The target was a bacterial co-chaperone DjlA N-terminal domain-containing protein.

Target sequence: MANITKKKACGCACGAAKEALLTPADAIMAVAILAVSSDGKLDKSEIYDLENVLIMNPLFKEVEDAGGYLSCIASAIANKGRGTVLKKAASLLSQSLRETAYAWAVHVAASDRKVVGAEHKFLSELRKELKIHGVLAGKINAVVPMLYRTK

Starting minibinder sequence: SEEEIRKKAEQYERRSKVLYEHALAYLRFMLRLARKEKESPKEILENIEELEILYKELLNAPDEGKKAVFKKIRDFHDKVVAGQ

Folding the sequences together gives this model.
Amino acid sequence: MANITKKKACGCACGAAKEALLTPADAIMAVAILAVSSDGKLDKSEIYDLENVLIMNPLFKEVEDAGGYLSCIASAIANKGRGTVLKKAASLLSQSLRETAYAWAVHVAASDRKVVGAEHKFLSELRKELKIHGVLAGKINAVVPMLYRTK
Amino acid sequence: SEEEIRKKAEQYERRSKVLYEHALAYLRFMLRLARKEKESPKEILENIEELEILYKELLNAPDEGKKAVFKKIRDFHDKVVAGQ
């Protein structure tokens, strides 16, 4: 069944089109997925981490079917390619929400605990695409690990 | 059915734990920042206390009551962390 609200005439999870990167929330989730998977293919731990984004971010408060929603966005990445999806996501976001999207990408990459090289490269590309000032990006990069300190 | 109630309760418990841990991490970060900047920690500490009370309420709630307490935790988290 489709999510709470369908913005176009599609069926199945998001309908026949599955191209519904239509809202700023969709853009934030697309960016988060790209931070852990460049082709949109997700393993169980990545799905768990992305579901946590849906729980924590109020923009997703109305999402009832987390799995269906994630699958819809992941399919758009798989079908259109990461470059196209990233440009579309950027076009949907105000500068403020671009900063939010970057922060969640950093957060998801950190919680994934995967190395580092490919995720750092993506985060650098993301910062440039979203036109996030380097000083602010540096602060976001520094703060997210601070949340998980045990000492 | 009782099994369906239990499954939904487990979903609310998971969602509540995620929100609790995120809010706690945020508040602990804000506490460290306030101490570094020599600002009063009072409001932050009060928020941590309230969060702990809400989470204990969640843990003690019967399965049928988990949804209501989850909503309290979500509202608290959104207010404190997201400025909602």
């Amino acid at each position: 069944m489709a999510n709470i609200t369908k913005k176009k005439a599609c069926g199945c999870a998001c309908g026949a089109a599955k191209e519904a990167l239509l809202t700023p929330a969709d853009a934030i989730m697309a960016v988060a997925i790209l931070a852990v998977s460049s082709d949109g293919k997700l393993d169980k731990s990545e799905i768990y981490d992305l579901e946590n984004v849906l729980i924590m971010n109020p923009l997703f408060k109305e999402v009832e079917d987390a799995g269906g929603y994630l699958s819809c966005i992941a399919s758009a990445i798989a079908n259109k390619g990461r470059g196209t999806v990233l440009k579309k996501a950027a076009s949907l976001l105000s500068q403020s929400l671009r900063e939010t999207a970057y922060a969640w990408a950093v957060h998801v990459a950190a919680s994934d605990r995967k190395v580092v090289g490919a995720e750092h490269k993506f985060l650098s590309e993301l910062r440039k695409e979203l036109k996030i000032h380097g000083v602010l990006a540096g602060k976001i990069n520094a703060v997210v690990p601070m949340l998980y300190r045990t000492k | 059915s009782e099994e369906e109630i239990r499954k939904k309760a487990e979903q609310y418990e998971r969602r509540s734990k995620v929100l609790y841990e995120h809010a706690l991490a945020y508040l602990r970060f804000m506490l460290r920042l306030a101490r570094k900047e020599k600002e009063s920690p009072k409001e932050i500490l009060e928020n941590i206390e309230e969060l702990e009370i809400l989470y204990k309420e969640l843990l003690n709630a019967p399965d049928e009551g988990k949804k209501a307490v989850f909503k309290k935790i979500r509202d608290f988290h959104d207010k404190v962390v997201a400025g909602q």

All structures and changes in binding described here were predicted, not measured.

## Candidate 1: H22E/H77F

The bottom line on H22E/H77F was far poorer predicted binding than for the starting design, which remained the current lead. The binder's His22 (helix 1) and His77 (helix 3) had both rested against target Met56. The altered binder could not be placed reliably on the target, and neither swap could yet be blamed alone.

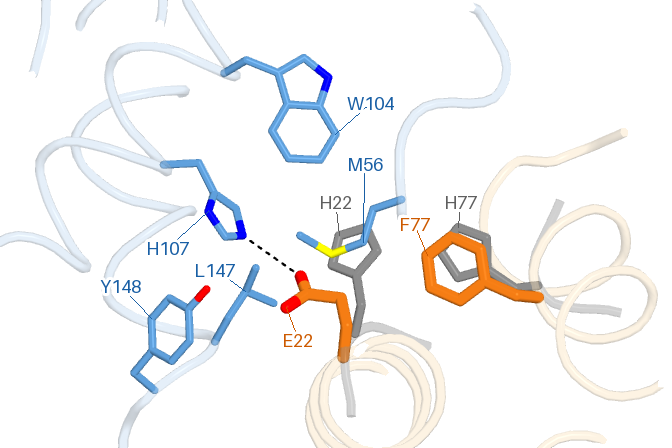
H22E/H77F near target Met56, His107 and Tyr148, with old side chains gray, new ones orange and target residues blue. Dashes in these pictures mark polar contacts in a single prediction; only those that persist from model to model count as bonds in the text.

## Candidate 2: L19V/R74A/D78Y

With L19V/R74A/D78Y, the binder's modelled hold on the target loosened sharply, leaving no dependable binding geometry. Binder Leu19 had lain against target Ile55, while Arg74 grazed target Lys61. Binder Asp78 had met target Pro58 and formed a salt bridge with Lys61. Shortening the leucine or removing the charge pair may have contributed.

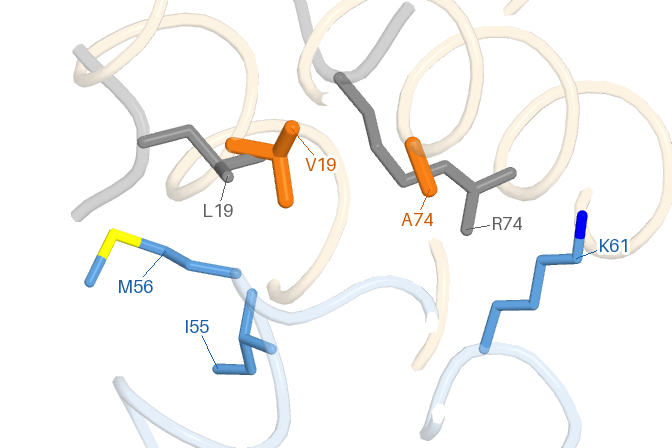
L19V and R74A beside target Ile55, Met56 and Lys61.

## Candidate 3: L58F

When L58F was introduced, the predicted complex was essentially no different, and the swap was not kept. Neither leucine nor phenylalanine at this site in binder helix 2 touched the target consistently. Binder Arg14 gained packing against target Glu51, without evident benefit.

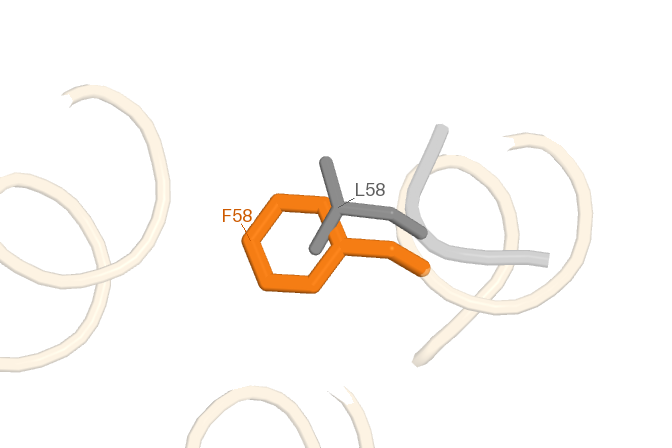
L58F, with no target residue near enough to show.

## Candidate 4: A25S/R32V/H77F

The verdict on A25S/R32V/H77F was much poorer computed binding, with no trustworthy placement. Binder Ala25 had sat against target Leu147, and binder Arg32 had only brushed target Met146. A polar serine might suit a leucine neighbor poorly, but its effect could not be separated from those of the other swaps.

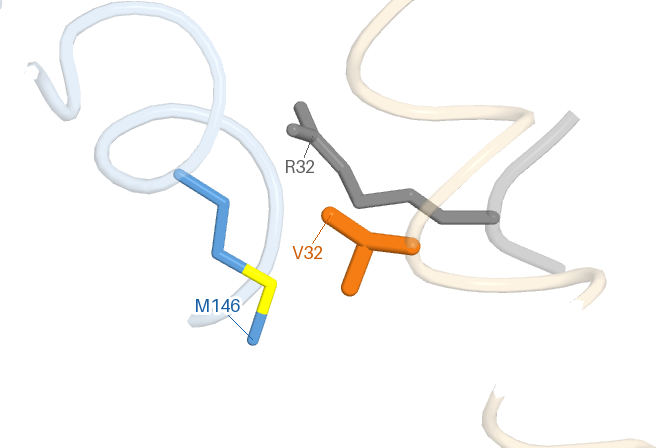
R32V next to target Met146.

## Candidate 5: V18A/H22N/H77Y

With V18A/H22N/H77Y, the predicted grip slackened greatly, and the binder's position became uncertain. Its Val18 had nestled among target Asn52, Ile55 and Met56, and both histidines had also touched that methionine. Changing so much around one hydrophobic side chain may have dismantled its seat.

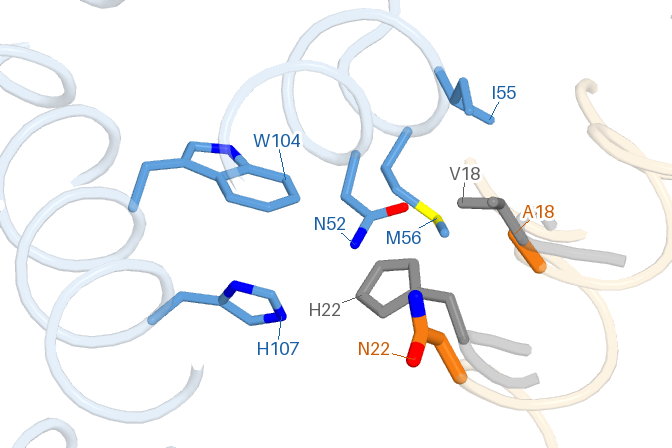
V18A and H22N near target Asn52, Ile55, Met56 and His107.

## Candidate 6: H77F

When H77F was introduced alone, the modelled complex was weaker. Binder Phe77 lay against target Met56, as the histidine had. Binder Leu19 now reached Met56 too, and binder Arg74 gained a hydrogen bond to the backbone of target Ile55. These contacts did not explain the loss.

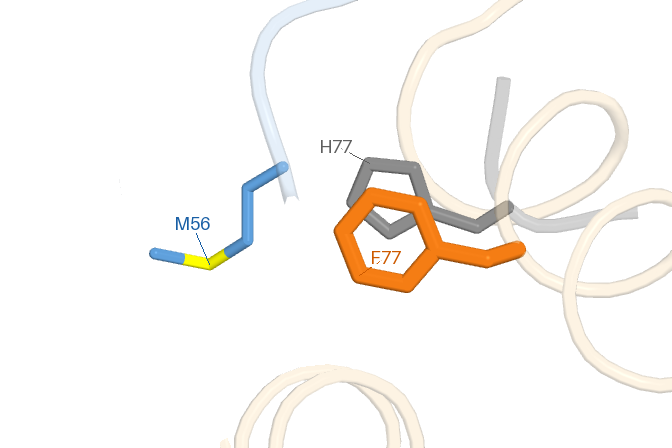
H77F beside target Met56.

## Candidate 7: R14V/Q84L

R14V/Q84L came down to far poorer predicted binding, without a credible bound arrangement. Binder Arg14 had leaned on target Tyr48, hydrogen-bonded to its backbone and to target Asn52, and formed a salt bridge with target Glu51. Valine has neither the reach nor the charge for that role. This was a plausible cause, although the binder's terminal Gln84, which had touched target Pro58, changed too.

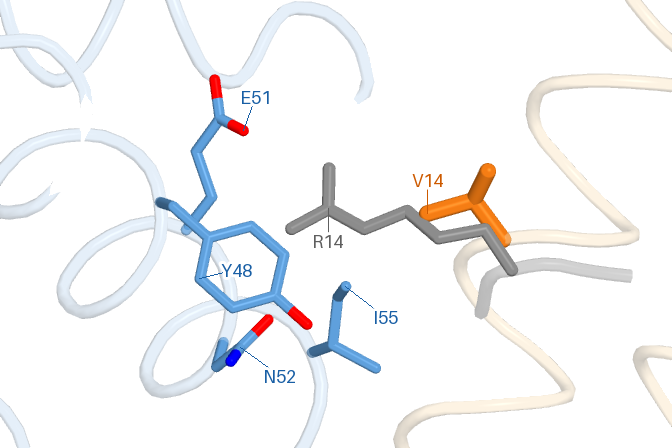
R14V among target Tyr48, Glu51, Asn52 and Ile55.

## Candidate 8: H22E

With H22E alone, the computed hold loosened drastically, and the starting design was still the current lead. Exchanging the ring beside target Met56 for a carboxylate was enough to leave the binder without a reliable position. A charge is costly to remove from water, and in this sequence it may have found no compensating partners.

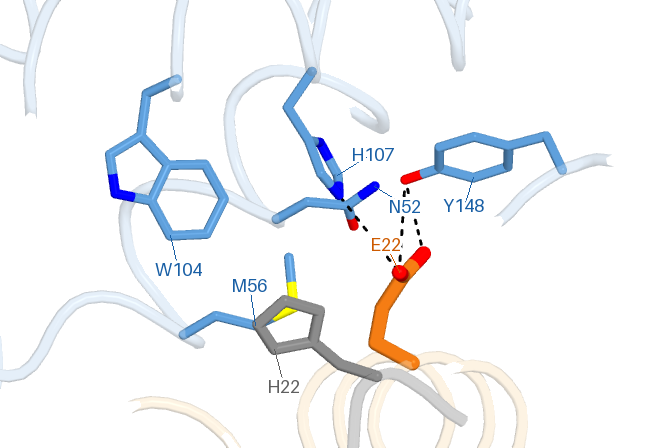
H22E near target Asn52, Met56, His107 and Tyr148.

## Candidate 9: R15W/V18A/D78W

When R15W/V18A/D78W was introduced, the predicted complex was tighter, and this candidate became the current lead. Binder Arg15 had touched only target Ile55, whereas Trp15 spread across target Glu51, Ile55 and Ala66 and hydrogen-bonded to Glu51. Binder Trp78 gave up the aspartate's salt bridge but covered target Pro58 and Lys61 and hydrogen-bonded to the backbone of target Met56. Tryptophan combines a broad face with a hydrogen-bond donor, which probably suited these partly polar patches.

The binder's smaller Ala18 only skimmed the surface that valine had filled, and its Arg14 lost the hydrogen bonds to target Tyr48 and Asn52. Meanwhile, binder Leu19 gained contact with target Met56, and binder Phe70 with target Ile55. No single swap could take the credit.

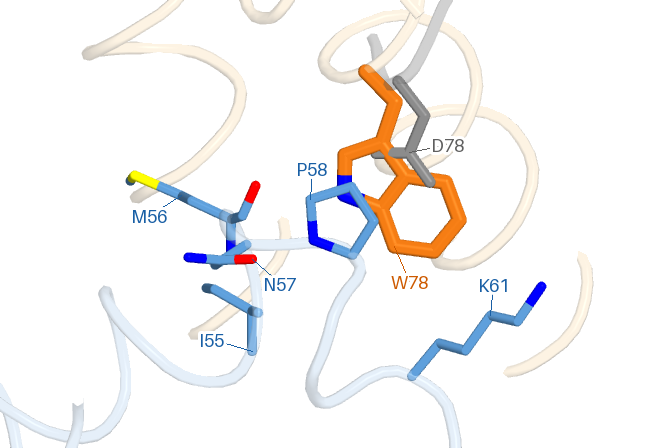
D78W alongside target Met56, Pro58 and Lys61.

## Candidate 10: R14K/H22N/R74A

The bottom line on R14K/H22N/R74A was much poorer modelled binding, with no convincing fit. In the current lead, binder Arg14 engaged target Tyr48 and Glu51, His22 met target Met56, and Arg74 made only glancing contact. Lysine keeps the charge but lacks arginine's flat guanidinium group, one possible reason among the three changes.

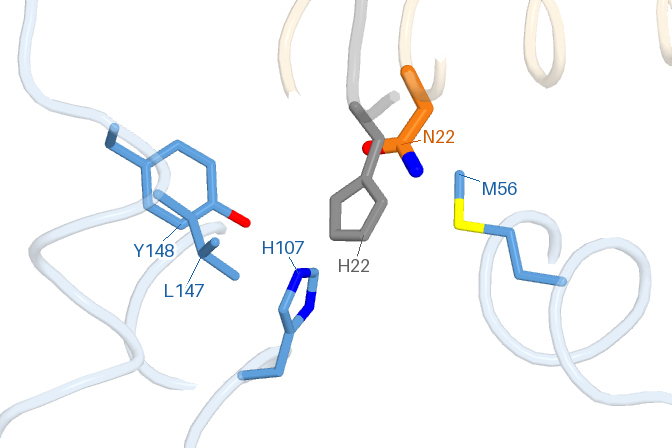
H22N near target Met56, His107, Leu147 and Tyr148.

## Candidate 11: H22N/A25R

With H22N/A25R, the expected hold was about unchanged, and the pair was set aside. Binder Asn22 preserved the contact with target Met56, while Arg25 kept alanine's contact with target Leu147 and extended to Tyr148. Asparagine was thus tolerable here, hinting that the previous loss involved R14K or R74A, unless Arg25 was compensating.

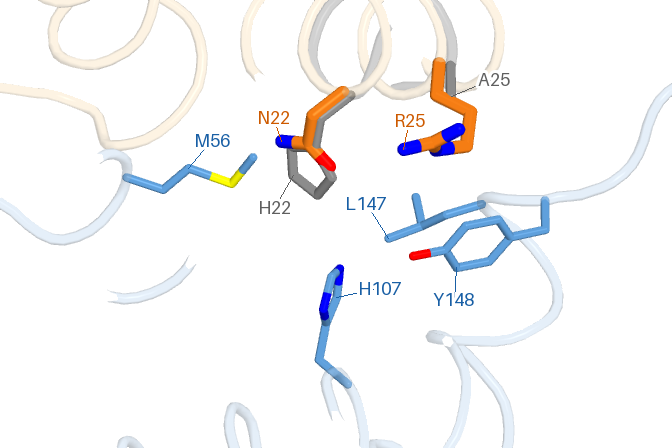
H22N/A25R beside target Met56, His107, Leu147 and Tyr148.

## Candidate 12: W15N

When W15N was introduced, the computed complex was weaker, so the tryptophan stayed. Binder Asn15 still touched target Ile55 but no longer reached Glu51 or Ala66, and binder Phe70 lost its contact with Ile55. This single swap showed that Trp15 mattered, presumably because a small amide could not span the same surface.

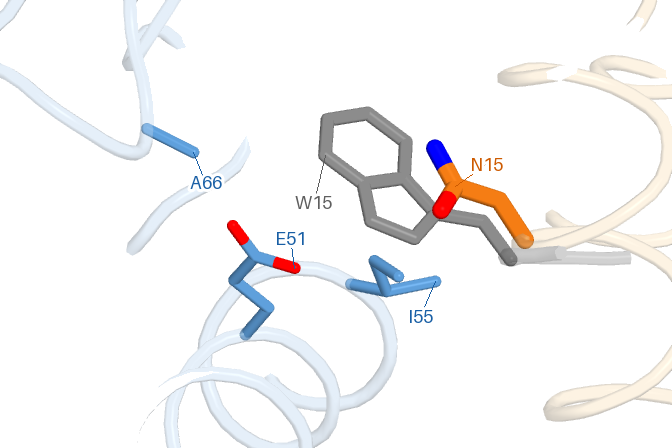
W15N facing target Glu51, Ile55 and Ala66.

## Candidate 13: H22E

The verdict on H22E in the current lead was improved predicted binding, and the swap was carried forward. Binder Glu22 retained histidine's packing against target Met56, added packing against target His107, and hydrogen-bonded to both His107 and target Tyr148. The hydrogen bond from binder Trp78 shifted along the target backbone from Met56 to Ile55.

The same swap had been severely damaging in the starting design. Perhaps R15W/V18A/D78W had seated the binder so that the carboxylate could reach hydrogen-bond donors.

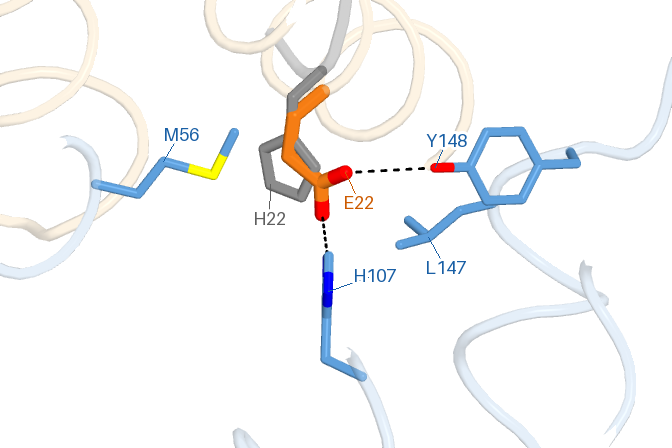
H22E among target Met56, His107, Leu147 and Tyr148.

## Candidate 14: A18T

With A18T, the modelled hold loosened, and alanine was retained. Binder Ala18 had lightly touched target Asn52 and Met56, whereas Thr18 pressed against target Ile55. Binder Trp78 regained its hydrogen bond to the Met56 backbone, but Glu22 lost its bond to target His107. Binder Leu19 and Ala25 also parted from target Met56 and Leu147, respectively. The bulkier, branched side chain may have nudged helix 1 out of position.

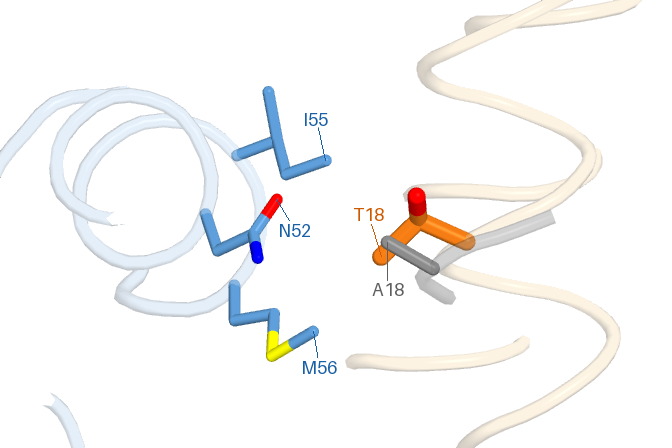
A18T beside target Asn52, Ile55 and Met56.

## Candidate 15: F70Y/H77F

When F70Y/H77F was introduced, the predicted complex was tighter, making this the current lead. In binder helix 3, Tyr70 only grazed target Ile55, where phenylalanine had packed, and Phe77 took over histidine's contact with target Met56. A nonpolar ring generally suits methionine, yet H77F alone had hurt the starting design. The gain could have come from Tyr70, the changed surroundings of Phe77, or both; the contacts did not settle it.

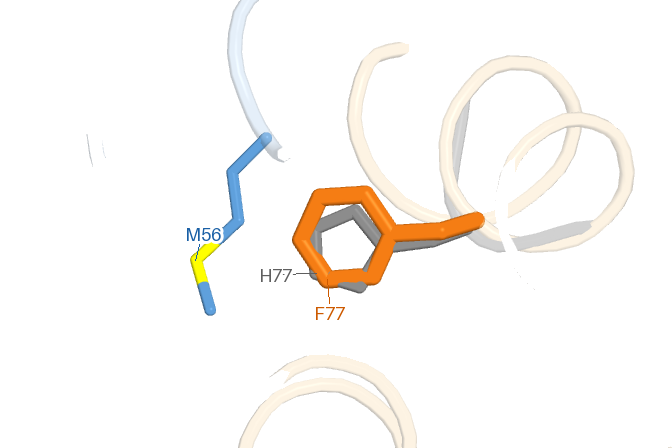
H77F next to target Met56.

## Candidate 16: R14S/A18I/F77A

R14S/A18I/F77A amounted to far poorer computed binding, with no secure placement. Serine could not reproduce the salt bridge from binder Arg14 to target Glu51, and alanine lacked the ring that had covered target Met56. Isoleucine added bulk at binder position 18, where threonine had already been unfavorable. Any of these could have contributed.

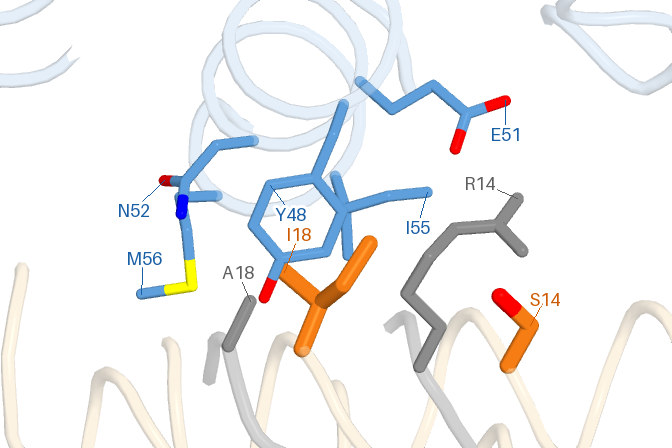
A18I and R14S near target Tyr48, Glu51, Asn52, Ile55 and Met56.

## Candidate 17: K79R

With K79R, the predicted hold stayed much the same, and the swap was not adopted. It conserved a positive charge at a site in binder helix 3 where neither residue made lasting contact with the target.

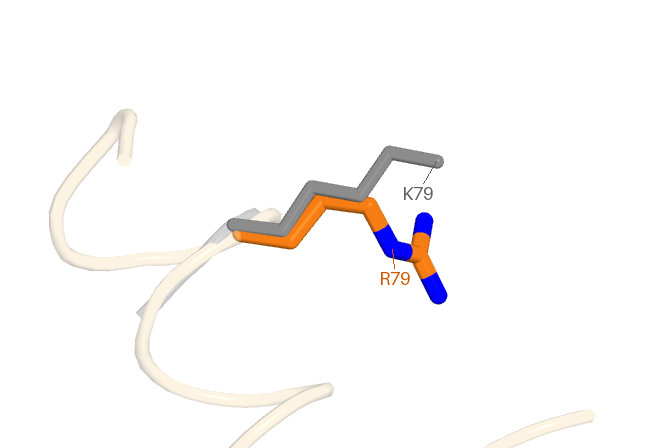
K79R, with no target residue close enough to appear.

## What the predictions favored

Candidate 15 was the best overall. It carried R15W/V18A/H22E/F70Y/H77F/D78W and was predicted to bind far better than the starting design, with a confidently modelled interface.

Final sequence: SEEEIRKKAEQYERWSKALYEEALAYLRFMLRLARKEKESPKEILENIEELEILYKELLNAPDEGKKAVYKKIRDFFWKVVAGQ

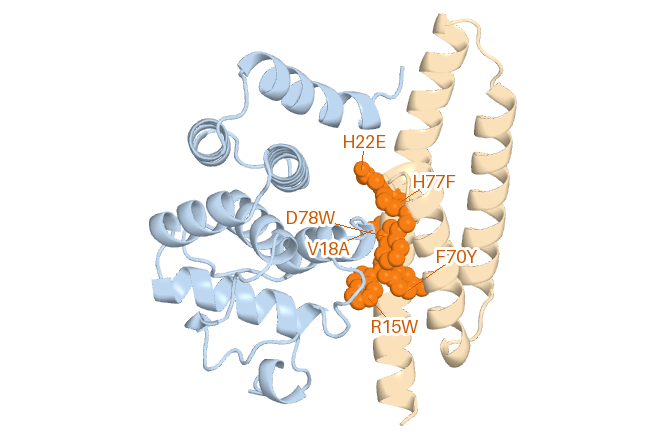
The final complex, with the target pale blue, the binder pale orange and side chains changed from the start as orange spheres.

The predictions favored hydrophobic cover for target Ile55 and Met56, supplied by binder Trp15, Leu19 and Phe77. Binder Trp78, Ala82 and Gln84 gathered around target Pro58, while binder Ala25 and Phe29 met the target's Met146–Leu147 patch. Polar partners completed the interface: an arginine at binder position 14 for target Glu51, and a glutamate at 22 for target His107 and Tyr148.

Glu22 and Phe77 belonged to improved designs only once both tryptophans and Ala18 were present, so the predictions argued against adding either in isolation. They also disfavored a small polar residue at binder position 15, a branched replacement for Ala18 and, on the evidence of combined swaps only, the loss of Arg14. Swaps away from the interface, at binder positions 58 and 79, offered no predicted gain.